# A helical minibinder against a DUF86 domain-containing protein

The starting design is an 84-residue minibinder that lays two helices across a largely helical face of a bacterial DUF86 domain-containing protein. Every structure and outcome described here is computed; none is measured.

Target: MATAKKPKETKAAQKLSPLLRSAFEVLNHGLWHFFRSDTSTDMKFALLHVDQAIELILKECVRAAGKSIYRNPKETITIWGAYEILAGLNVVIPERADLELLHEERNSIQHKYANPTADDAAFHIDKAMRFIRRFLTDQLGIDVKDYVSAEFLDQLDD

Starting design: DKEELEEEIEEFMQVLRENLRELREQAEDIEEEVDEEIESDEVSDEEAEKLIELLEDYREFVDKFDRETIRALLEWAEEQLEEQ

The predicted pose of the binder on its target:
Amino acid sequence: MATAKKPKETKAAQKLSPLLRSAFEVLNHGLWHFFRSDTSTDMKFALLHVDQAIELILKECVRAAGKSIYRNPKETITIWGAYEILAGLNVVIPERADLELLHEERNSIQHKYANPTADDAAFHIDKAMRFIRRFLTDQLGIDVKDYVSAEFLDQLDD
Amino acid sequence: DKEELEEEIEEFMQVLRENLRELREQAEDIEEEVDEEIESDEVSDEEAEKLIELLEDYREFVDKFDRETIRALLEWAEEQLEEQ
């Protein structure tokens, strides 16, 4: 077809969109905070970054499906808007409740109500990474092994 | 084509600007909390020094993220044009 301009591209030629590239950069930095120390400050940064990576991933899925990512001329959709659009596309997110708990923890951190412990962060990050692996594989054909530090993935699997 | 690519670039830029704004706001909020902890003497001098180093590292990350986001978007756009 006219859209296929060359011989079948190998997996090495698959390019991340700018949103996914940024999502992995933020995710890796959040995991770096998580594994760097046990301090509440590192855990705050870890959870804020991981929540942000999820938002970028959800927005990328909306964008890739050809749906508007704008809420108004100056703002893009919220994470809730992304969930609604994806539900309308029959994109199933069984992990949504886990992600909502993470997002609530992020809001609590922003409003100075939460000082997450390492155990709190581990709970949220485990759930978030299970979602990210499944969702990127299922929706975008992307393997997190290619973009998340192998050191972090090994430690998470422990 | 060119017009579609320009629209995609604008969409990416808007999401990425909003993301960067959030990172900066989050950094400012946590810096304020850390400054309050240090001023209240709730942490030792050693702990305070480590917190200051952490905030400096985070600030460097946000600045690097800003620059690399623009670079990554431009690289992606060039690759799209080369595939024509």
């Amino acid at each position: 077809m006219a859209t296929a301009k060359k011989p079948k591209e190998t997996k090495a030629a698959q390019k991340l969109s700018p949103l996914l590239r940024s999502a992995f950069e933020v995710l890796n930095h959040g995991l770096w905070h998580f594994f760097r120390s046990d301090t509440s400050t590192d855990m705050k940064f870890a959870l804020l970054h991981v929540d942000q990576a999820i938002e970028l991933i959800l927005k990328e899925c909306v964008r890739a499906a050809g749906k508007s990512i704008y809420r108004n001329p100056k703002e893009t959709i919220t994470i809730w808007g992304a969930y609604e659009i994806l539900a309308g596309l029959n994109v199933v997110i069984p992990e949504r409740a886990d992600l909502e708990l993470l997002h609530e923890e992020r809001n609590s951190i922003q409003h100075k109500y939460a000082n997450p412990t390492a155990d709190d962060a581990a709970f949220h990050i485990d759930k978030a990474m299970r979602f990210i692996r499944r969702f990127l594989t299922d929706q975008l054909g992307i393997d997190v092994k290619d973009y998340v530090s192998a050191e972090f993935l090994d430690q998470l699997d422990d | 084509d060119k017009e579609e690519l320009e629209e995609e670039i604008e969409e990416f830029m808007q999401v990425l600007r909003e993301n960067l704004r959030e990172l900066r706001e989050q950094a400012e909020d946590i810096e304020e909390e850390v400054d309050e902890e240090i001023e209240s003497d709730e942490v030792s001098d050693e702990e305070a020094e480590k917190l200051i180093e952490l905030l400096e590292d985070y600030r460097e990350f946000v600045d690097k993220f800003d620059r690399e986001t623009i670079r990554a978007l431009l690289e992606w756009a060039e690759e799209q044009l080369e595939e024509q």

On the binder's first helix, Phe12 and Val15 rest against the target's Leu19, while Glu8, Glu18 and Glu33 form salt bridges with its Arg63, Lys59 and Lys44. On the second, Leu54, Tyr58, Phe61 and Phe65 cover a strip of the target that includes Phe45, His49, His29 and Val26.

## p.Phe12Trp + p.Asp29Trp + p.Phe61Asn

This variant is a far poorer predicted binder than the starting design. Originally, Phe12 lies against the target's Pro18, Leu19 and Arg63, Asp29 grazes its Gln110 and Lys112, and Phe61 meets its His29 and His49. The variant has no reliable pose, so crowding by tryptophan and loss of the ring at 61 are only possible explanations.

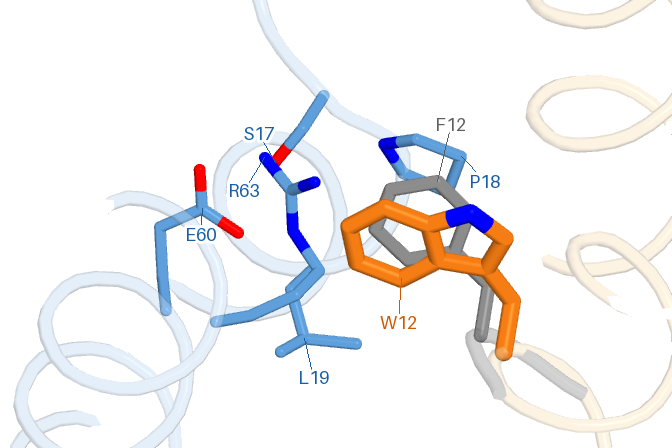
Binder p.Phe12Trp (old side chain gray, new orange) near the target's Pro18, Leu19 and Arg63 (blue). Throughout, dashed lines are the polar contacts of just the one model drawn; the text follows the consensus of the predictions, so the two can differ.

## p.Tyr58Asp

The substitution is computed to be strongly unfavorable. Tyr58 lies against the target's Phe45 and His49, and with aspartate the model cannot place the binder with confidence. A short, charged side chain covers less surface, and this design appears to depend on the ring.

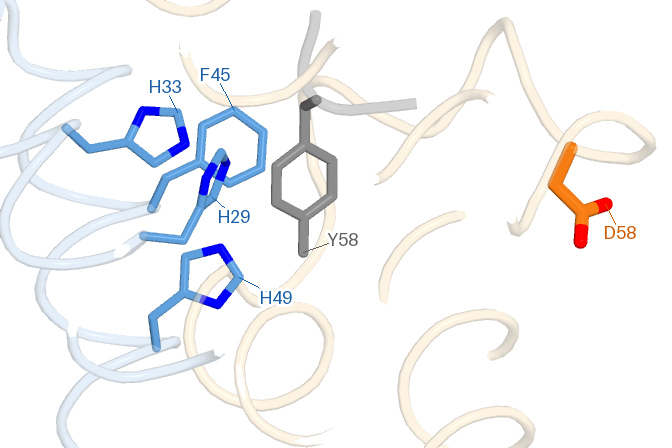
Binder p.Tyr58Asp, overlaid on the earlier pose, with the target's His29, His33, Phe45 and His49.

## p.Val15His + p.Gln26Trp + p.Phe61Gln

The combination scores far below the starting design. Val15 sits among the target's Leu19, Lys59, Ile69 and Thr76, and Gln26 touches its Leu48 and Gln110. Both gain bulk while position 61 loses its ring. No dependable pose emerges to separate these effects.

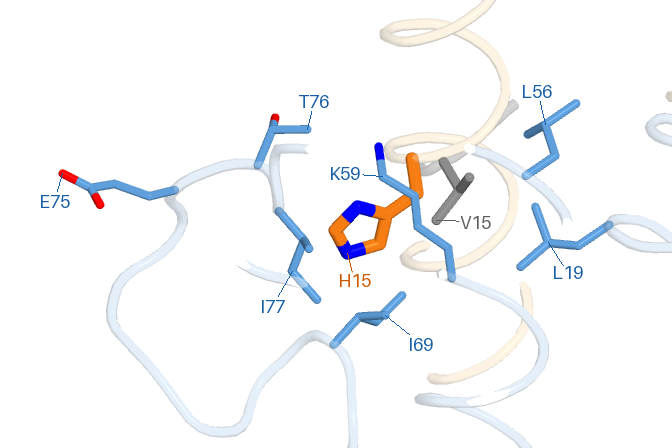
Binder p.Val15His among the target's Leu19, Lys59, Ile69 and Thr76.

## p.Glu11Gln

The prediction is essentially unchanged. Glutamine leans on the target's Ile69 and Tyr70 just as glutamate does, suggesting that this contact needs no negative charge. The starting design remains the running best.

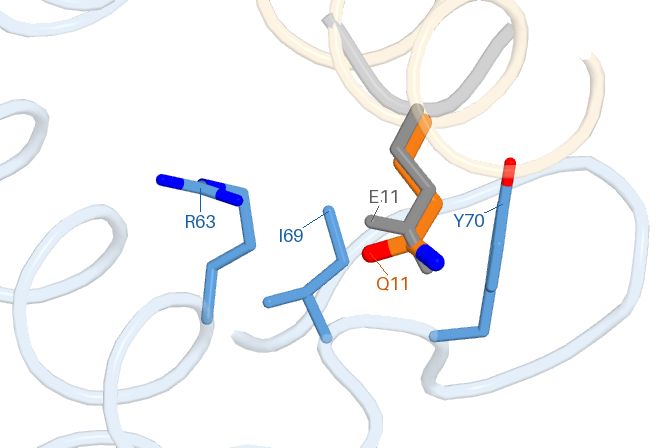
Binder p.Glu11Gln beside the target's Ile69 and Tyr70.

## p.Phe12Trp + p.Leu16Asn + p.Phe61Ser

This variant is much less likely to bind, by the model. It enlarges one neighbor of the target's Leu19, makes another polar, and removes the ring facing the target's His29 and His49. The pose is again uncertain. Each polar replacement of Phe61 has come with other substitutions, so none proves that position responsible.

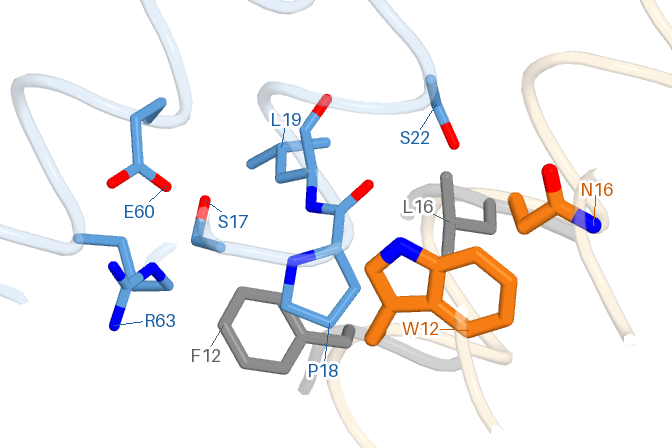
Binder p.Phe12Trp + p.Leu16Asn near the target's Pro18, Leu19 and Arg63.

## p.Phe12Leu + p.Val15Ala + p.Asp41Gly

Together these come out ahead in the prediction. Leu12 retains phenylalanine's contacts with the target's Pro18, Leu19 and Arg63 but leaves its Ser17. Ala15 only brushes the residues that valine pressed against, and binder position 41, in a loop, has no lasting target contact before or after.

Meanwhile, the binder's Glu11 gains a hydrogen bond to the target's Ser68, and its Leu16 reaches the target's Pro18. Smaller side chains may let the first helix settle more comfortably, although no substitution can be credited individually. All three carry forward into the running best.

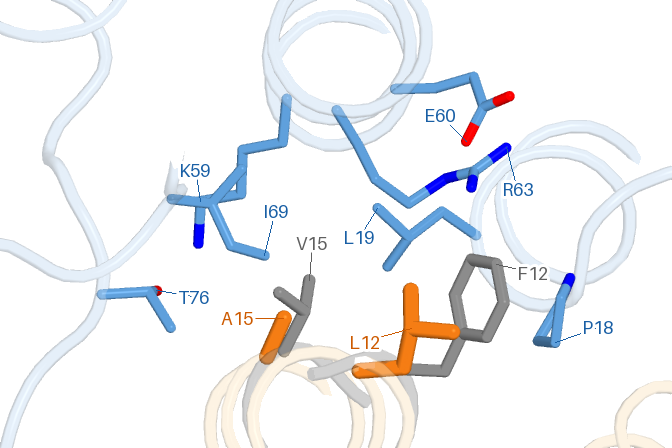
Binder p.Phe12Leu + p.Val15Ala with the target's Pro18, Leu19, Arg63 and Ile69.

## p.Glu11Lys + p.Glu68Arg + p.Leu73Met

The variant falls far behind the running best in the prediction. Lys11 stays with the target's Tyr70 but loses glutamate's contacts with its Ser68 and Ile69. At binder position 68, arginine trades a salt bridge with the target's Arg21 for one with its Glu25, while Met73 meets the target's Pro18 as leucine did. The lost loop contacts may contribute, but relieving a repulsion with Glu25 evidently does not rescue the combination.

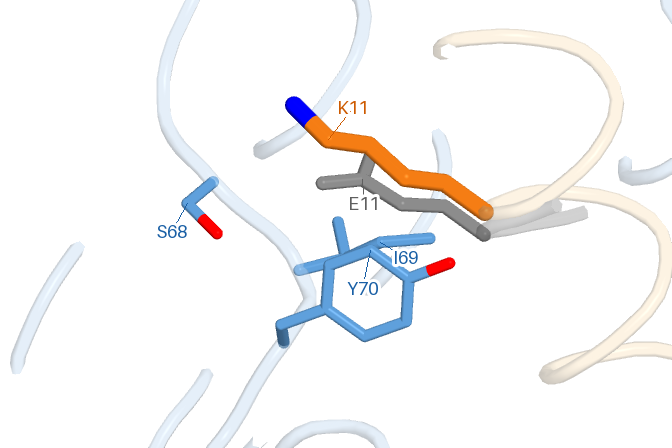
Binder p.Glu11Lys beside the target's Ser68, Ile69 and Tyr70.

## p.Phe61Trp

Tryptophan makes a much better predicted binder. It keeps phenylalanine's contacts with the target's Val26, His29 and His49 and adds a hydrogen bond to His29. The indole offers a broader ring and an NH donor, which plausibly suits a site mixing nonpolar surface with histidines.

Elsewhere, the binder's Asn19 gains a hydrogen bond to the target's Gln52 and its Leu23 reaches His49, although its Leu54 leaves the target's Arg36. Trp61 joins the running best.

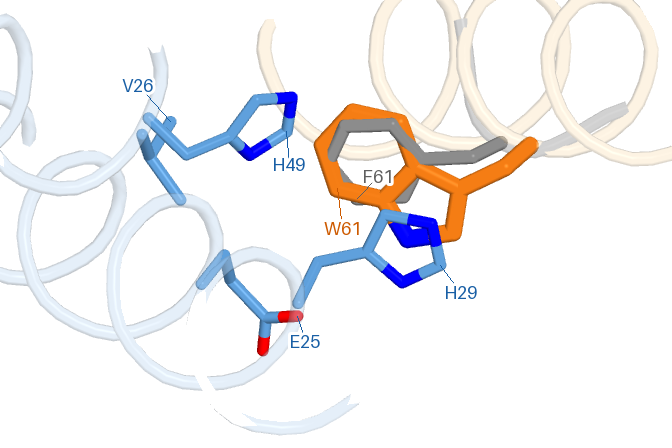
Binder p.Phe61Trp with the target's Glu25, Val26, His29 and His49.

## p.Glu10Leu

The variant scores level with the running best. Glu10 scarcely reaches the target's Tyr70, and Leu10 hydrogen-bonds to it through the binder's backbone. That bond needs no particular side chain and brings no evident advantage, so Glu10 stays.

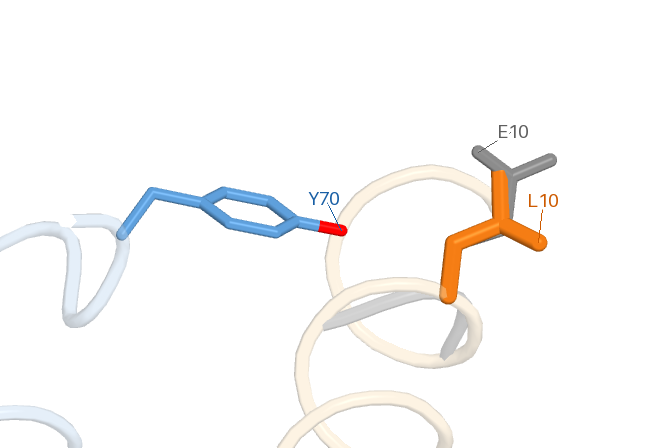
Binder p.Glu10Leu near the target's Tyr70.

## p.Gln14Met + p.Leu54Ile + p.Trp76Tyr

These substitutions are computed to be neutral overall and are not retained. Met14 gives up glutamine's hydrogen bond to the backbone of the target's Lys74 but spreads along that loop. Ile54 keeps leucine's contacts with the target's Thr41, Asp42 and Phe45 and adds Arg36. The binder's Tyr76 covers the target's Pro18 as tryptophan did. Each may be tolerated, or small gains and losses may cancel.

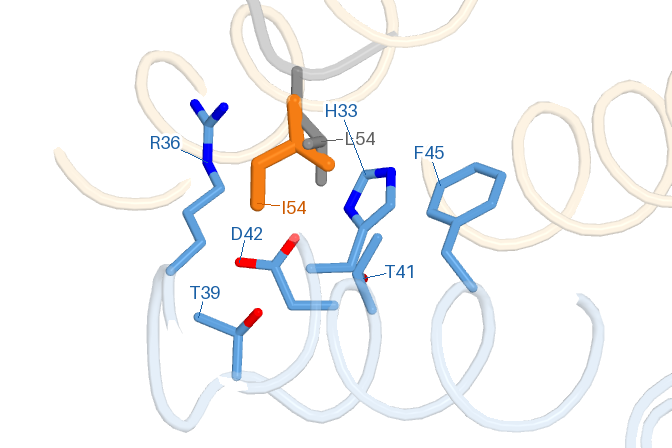
Binder p.Leu54Ile with the target's Arg36, Thr41, Asp42 and Phe45.

## p.Glu11Gln + p.Leu12Gln + p.Tyr58Asp

By the model, this variant is about as likely to bind as the running best, which stands. Gln11 preserves the hydrogen bonds to the target's Ser68 and Ile69 backbone. Gln12 keeps leucine's neighbors and adds a hydrogen bond to the backbone of the target's Leu19. Asp58 loses tyrosine's contact with the target's His49 but hydrogen-bonds to its His29 and His33. A substitution that was damaging earlier is therefore accommodated in this company.

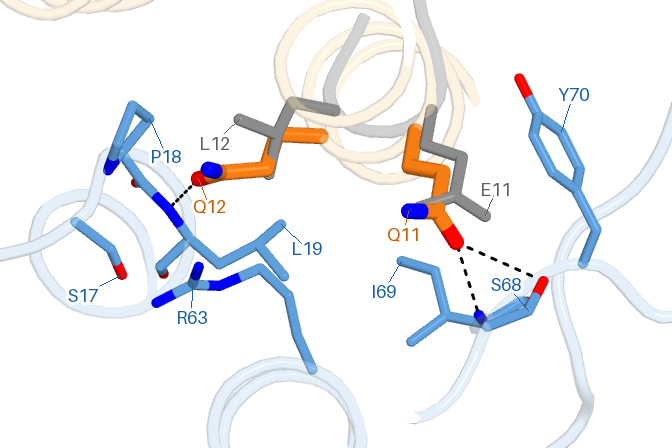
Binder p.Glu11Gln + p.Leu12Gln with the target's Pro18, Leu19, Ser68 and Ile69.

## p.Gln14Arg + p.Leu23Gln + p.Glu79Asp

This set is computed to be highly unfavorable. Arg14 retains the target's Tyr70 but loses glutamine's contacts with its Thr76 and Lys74 backbone. Gln23 hydrogen-bonds to the target's Gln52 but, unlike leucine, misses its His49. The shorter Asp79 drops the salt bridge with the target's Lys15.

The binder's Glu11 and Asn19 also lose their hydrogen bonds to the target's Ser68 and Gln52, respectively. With losses so scattered, no single cause stands out.

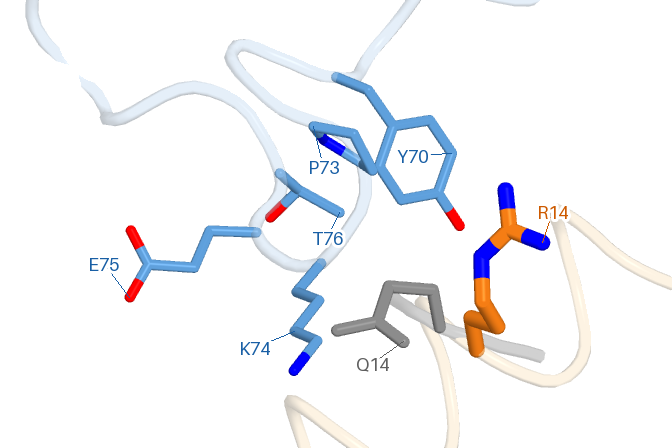
Binder p.Gln14Arg near the target's Tyr70, Lys74 and Thr76.

## p.Glu11Ala + p.Leu12Phe + p.Trp61Phe

The variant scores below the running best. Ala11 still touches the target's Ile69 and Tyr70 but lacks glutamate's hydrogen bonds, and Phe12 regains the target's Ser17. Phe61 cannot hydrogen-bond to the target's His29, and the binder's Tyr58 loses its bond to His49. The result agrees with the isolated benefit of Trp61, though the other substitutions may contribute.

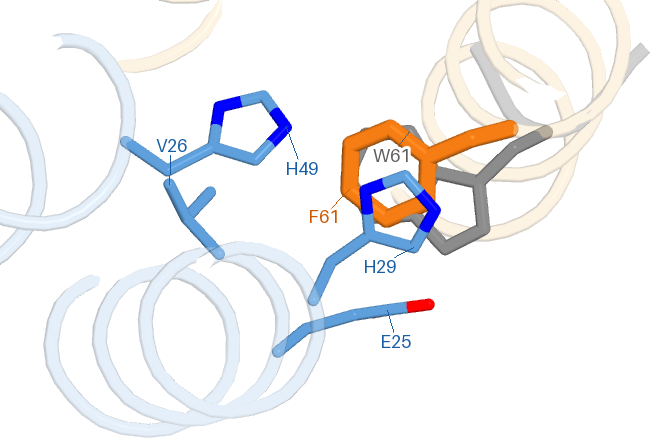
Binder p.Trp61Phe with the target's Glu25, Val26, His29 and His49.

## p.Tyr58Asp

Made alone in the running best, this substitution leaves the prediction about where it was, and Tyr58 stays. Aspartate again gives up the target's His49, keeps its Phe45 and hydrogen-bonds to its His29 and His33.

Tolerance of Asp58 thus needs neither Gln11 nor Gln12. It comes from the substitutions accumulated since the start, perhaps because neighboring Trp61 now secures the histidine patch.

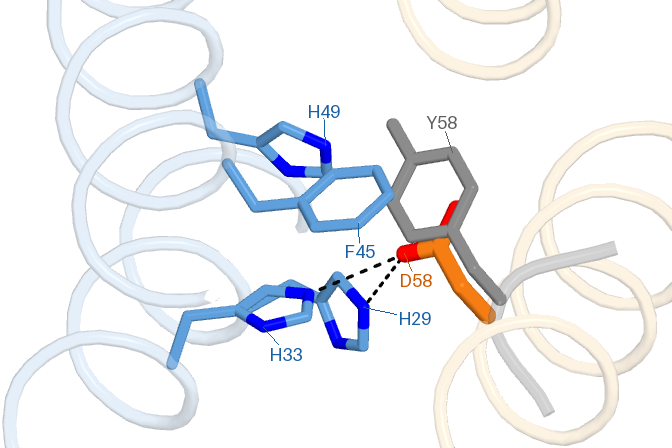
Binder p.Tyr58Asp with the target's His29, His33, Phe45 and His49.

## p.Leu12Gln

Glutamine comes out even in the prediction and is not carried forward. Like leucine, it lies against the target's Pro18, Leu19 and Arg63, and it also hydrogen-bonds to the Leu19 backbone. That bond may offset the cost of placing an amide against nonpolar surface.

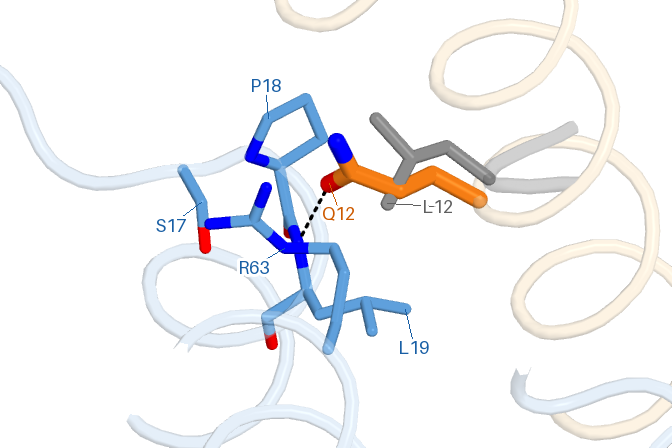
Binder p.Leu12Gln with the target's Pro18, Leu19 and Arg63.

## p.Asp29Ser

The variant is neither a better nor a poorer predicted binder. Asp29 has no persistent target contact, whereas serine hydrogen-bonds to the backbone of the target's Gln110. A bond at the rim probably gains little over one to water, and Asp29 stays.

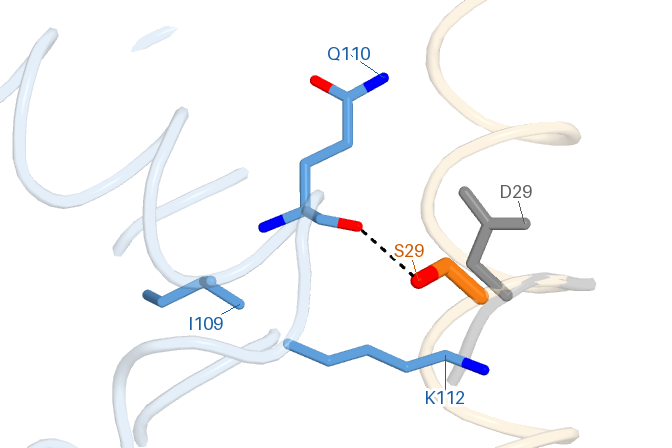
Binder p.Asp29Ser near the target's Ile109, Gln110 and Lys112.

## What the target wants from a binder

The best design carries p.Phe12Leu + p.Val15Ala + p.Asp41Gly + p.Phe61Trp. It is a far better predicted binder than the start, with a confidently modelled interface.

Final design: DKEELEEEIEELMQALRENLRELREQAEDIEEEVDEEIESGEVSDEEAEKLIELLEDYREWVDKFDRETIRALLEWAEEQLEEQ

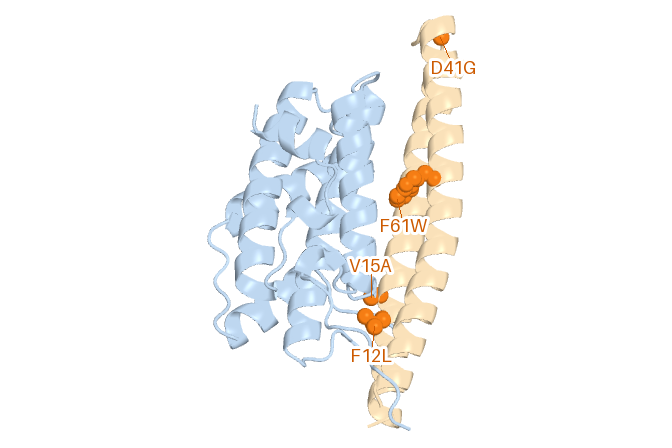
The final complex, with the target pale blue, the binder pale orange and the substituted side chains as orange spheres.

The predictions most clearly favor tryptophan at binder position 61, covering the target's Val26, His29 and His49 and hydrogen-bonding to His29. Around it, the binder's Leu23, Leu54, Leu55, Tyr58 and Phe65 supply mostly nonpolar packing. Position 58 accepts aspartate only in the improved background, making tyrosine the safer choice.

Near the target's Leu19, the predictions favor modest size: leucine or glutamine at binder position 12 and alanine at 15, although the gain arose jointly with Gly41. Glutamate or glutamine at 11 suits the target's Ser68 and Ile69. The binder's Glu8, Glu18, Glu33 and Glu79 pair with basic target residues, though their individual worth is untested. Extra hydrogen bonds at binder positions 10 and 29 bring no predicted gain.

The features to avoid, on evidence from combined substitutions only, are small or medium polar residues at binder position 61, tryptophan at 12, histidine at 15, and positive charges at 11 or 14.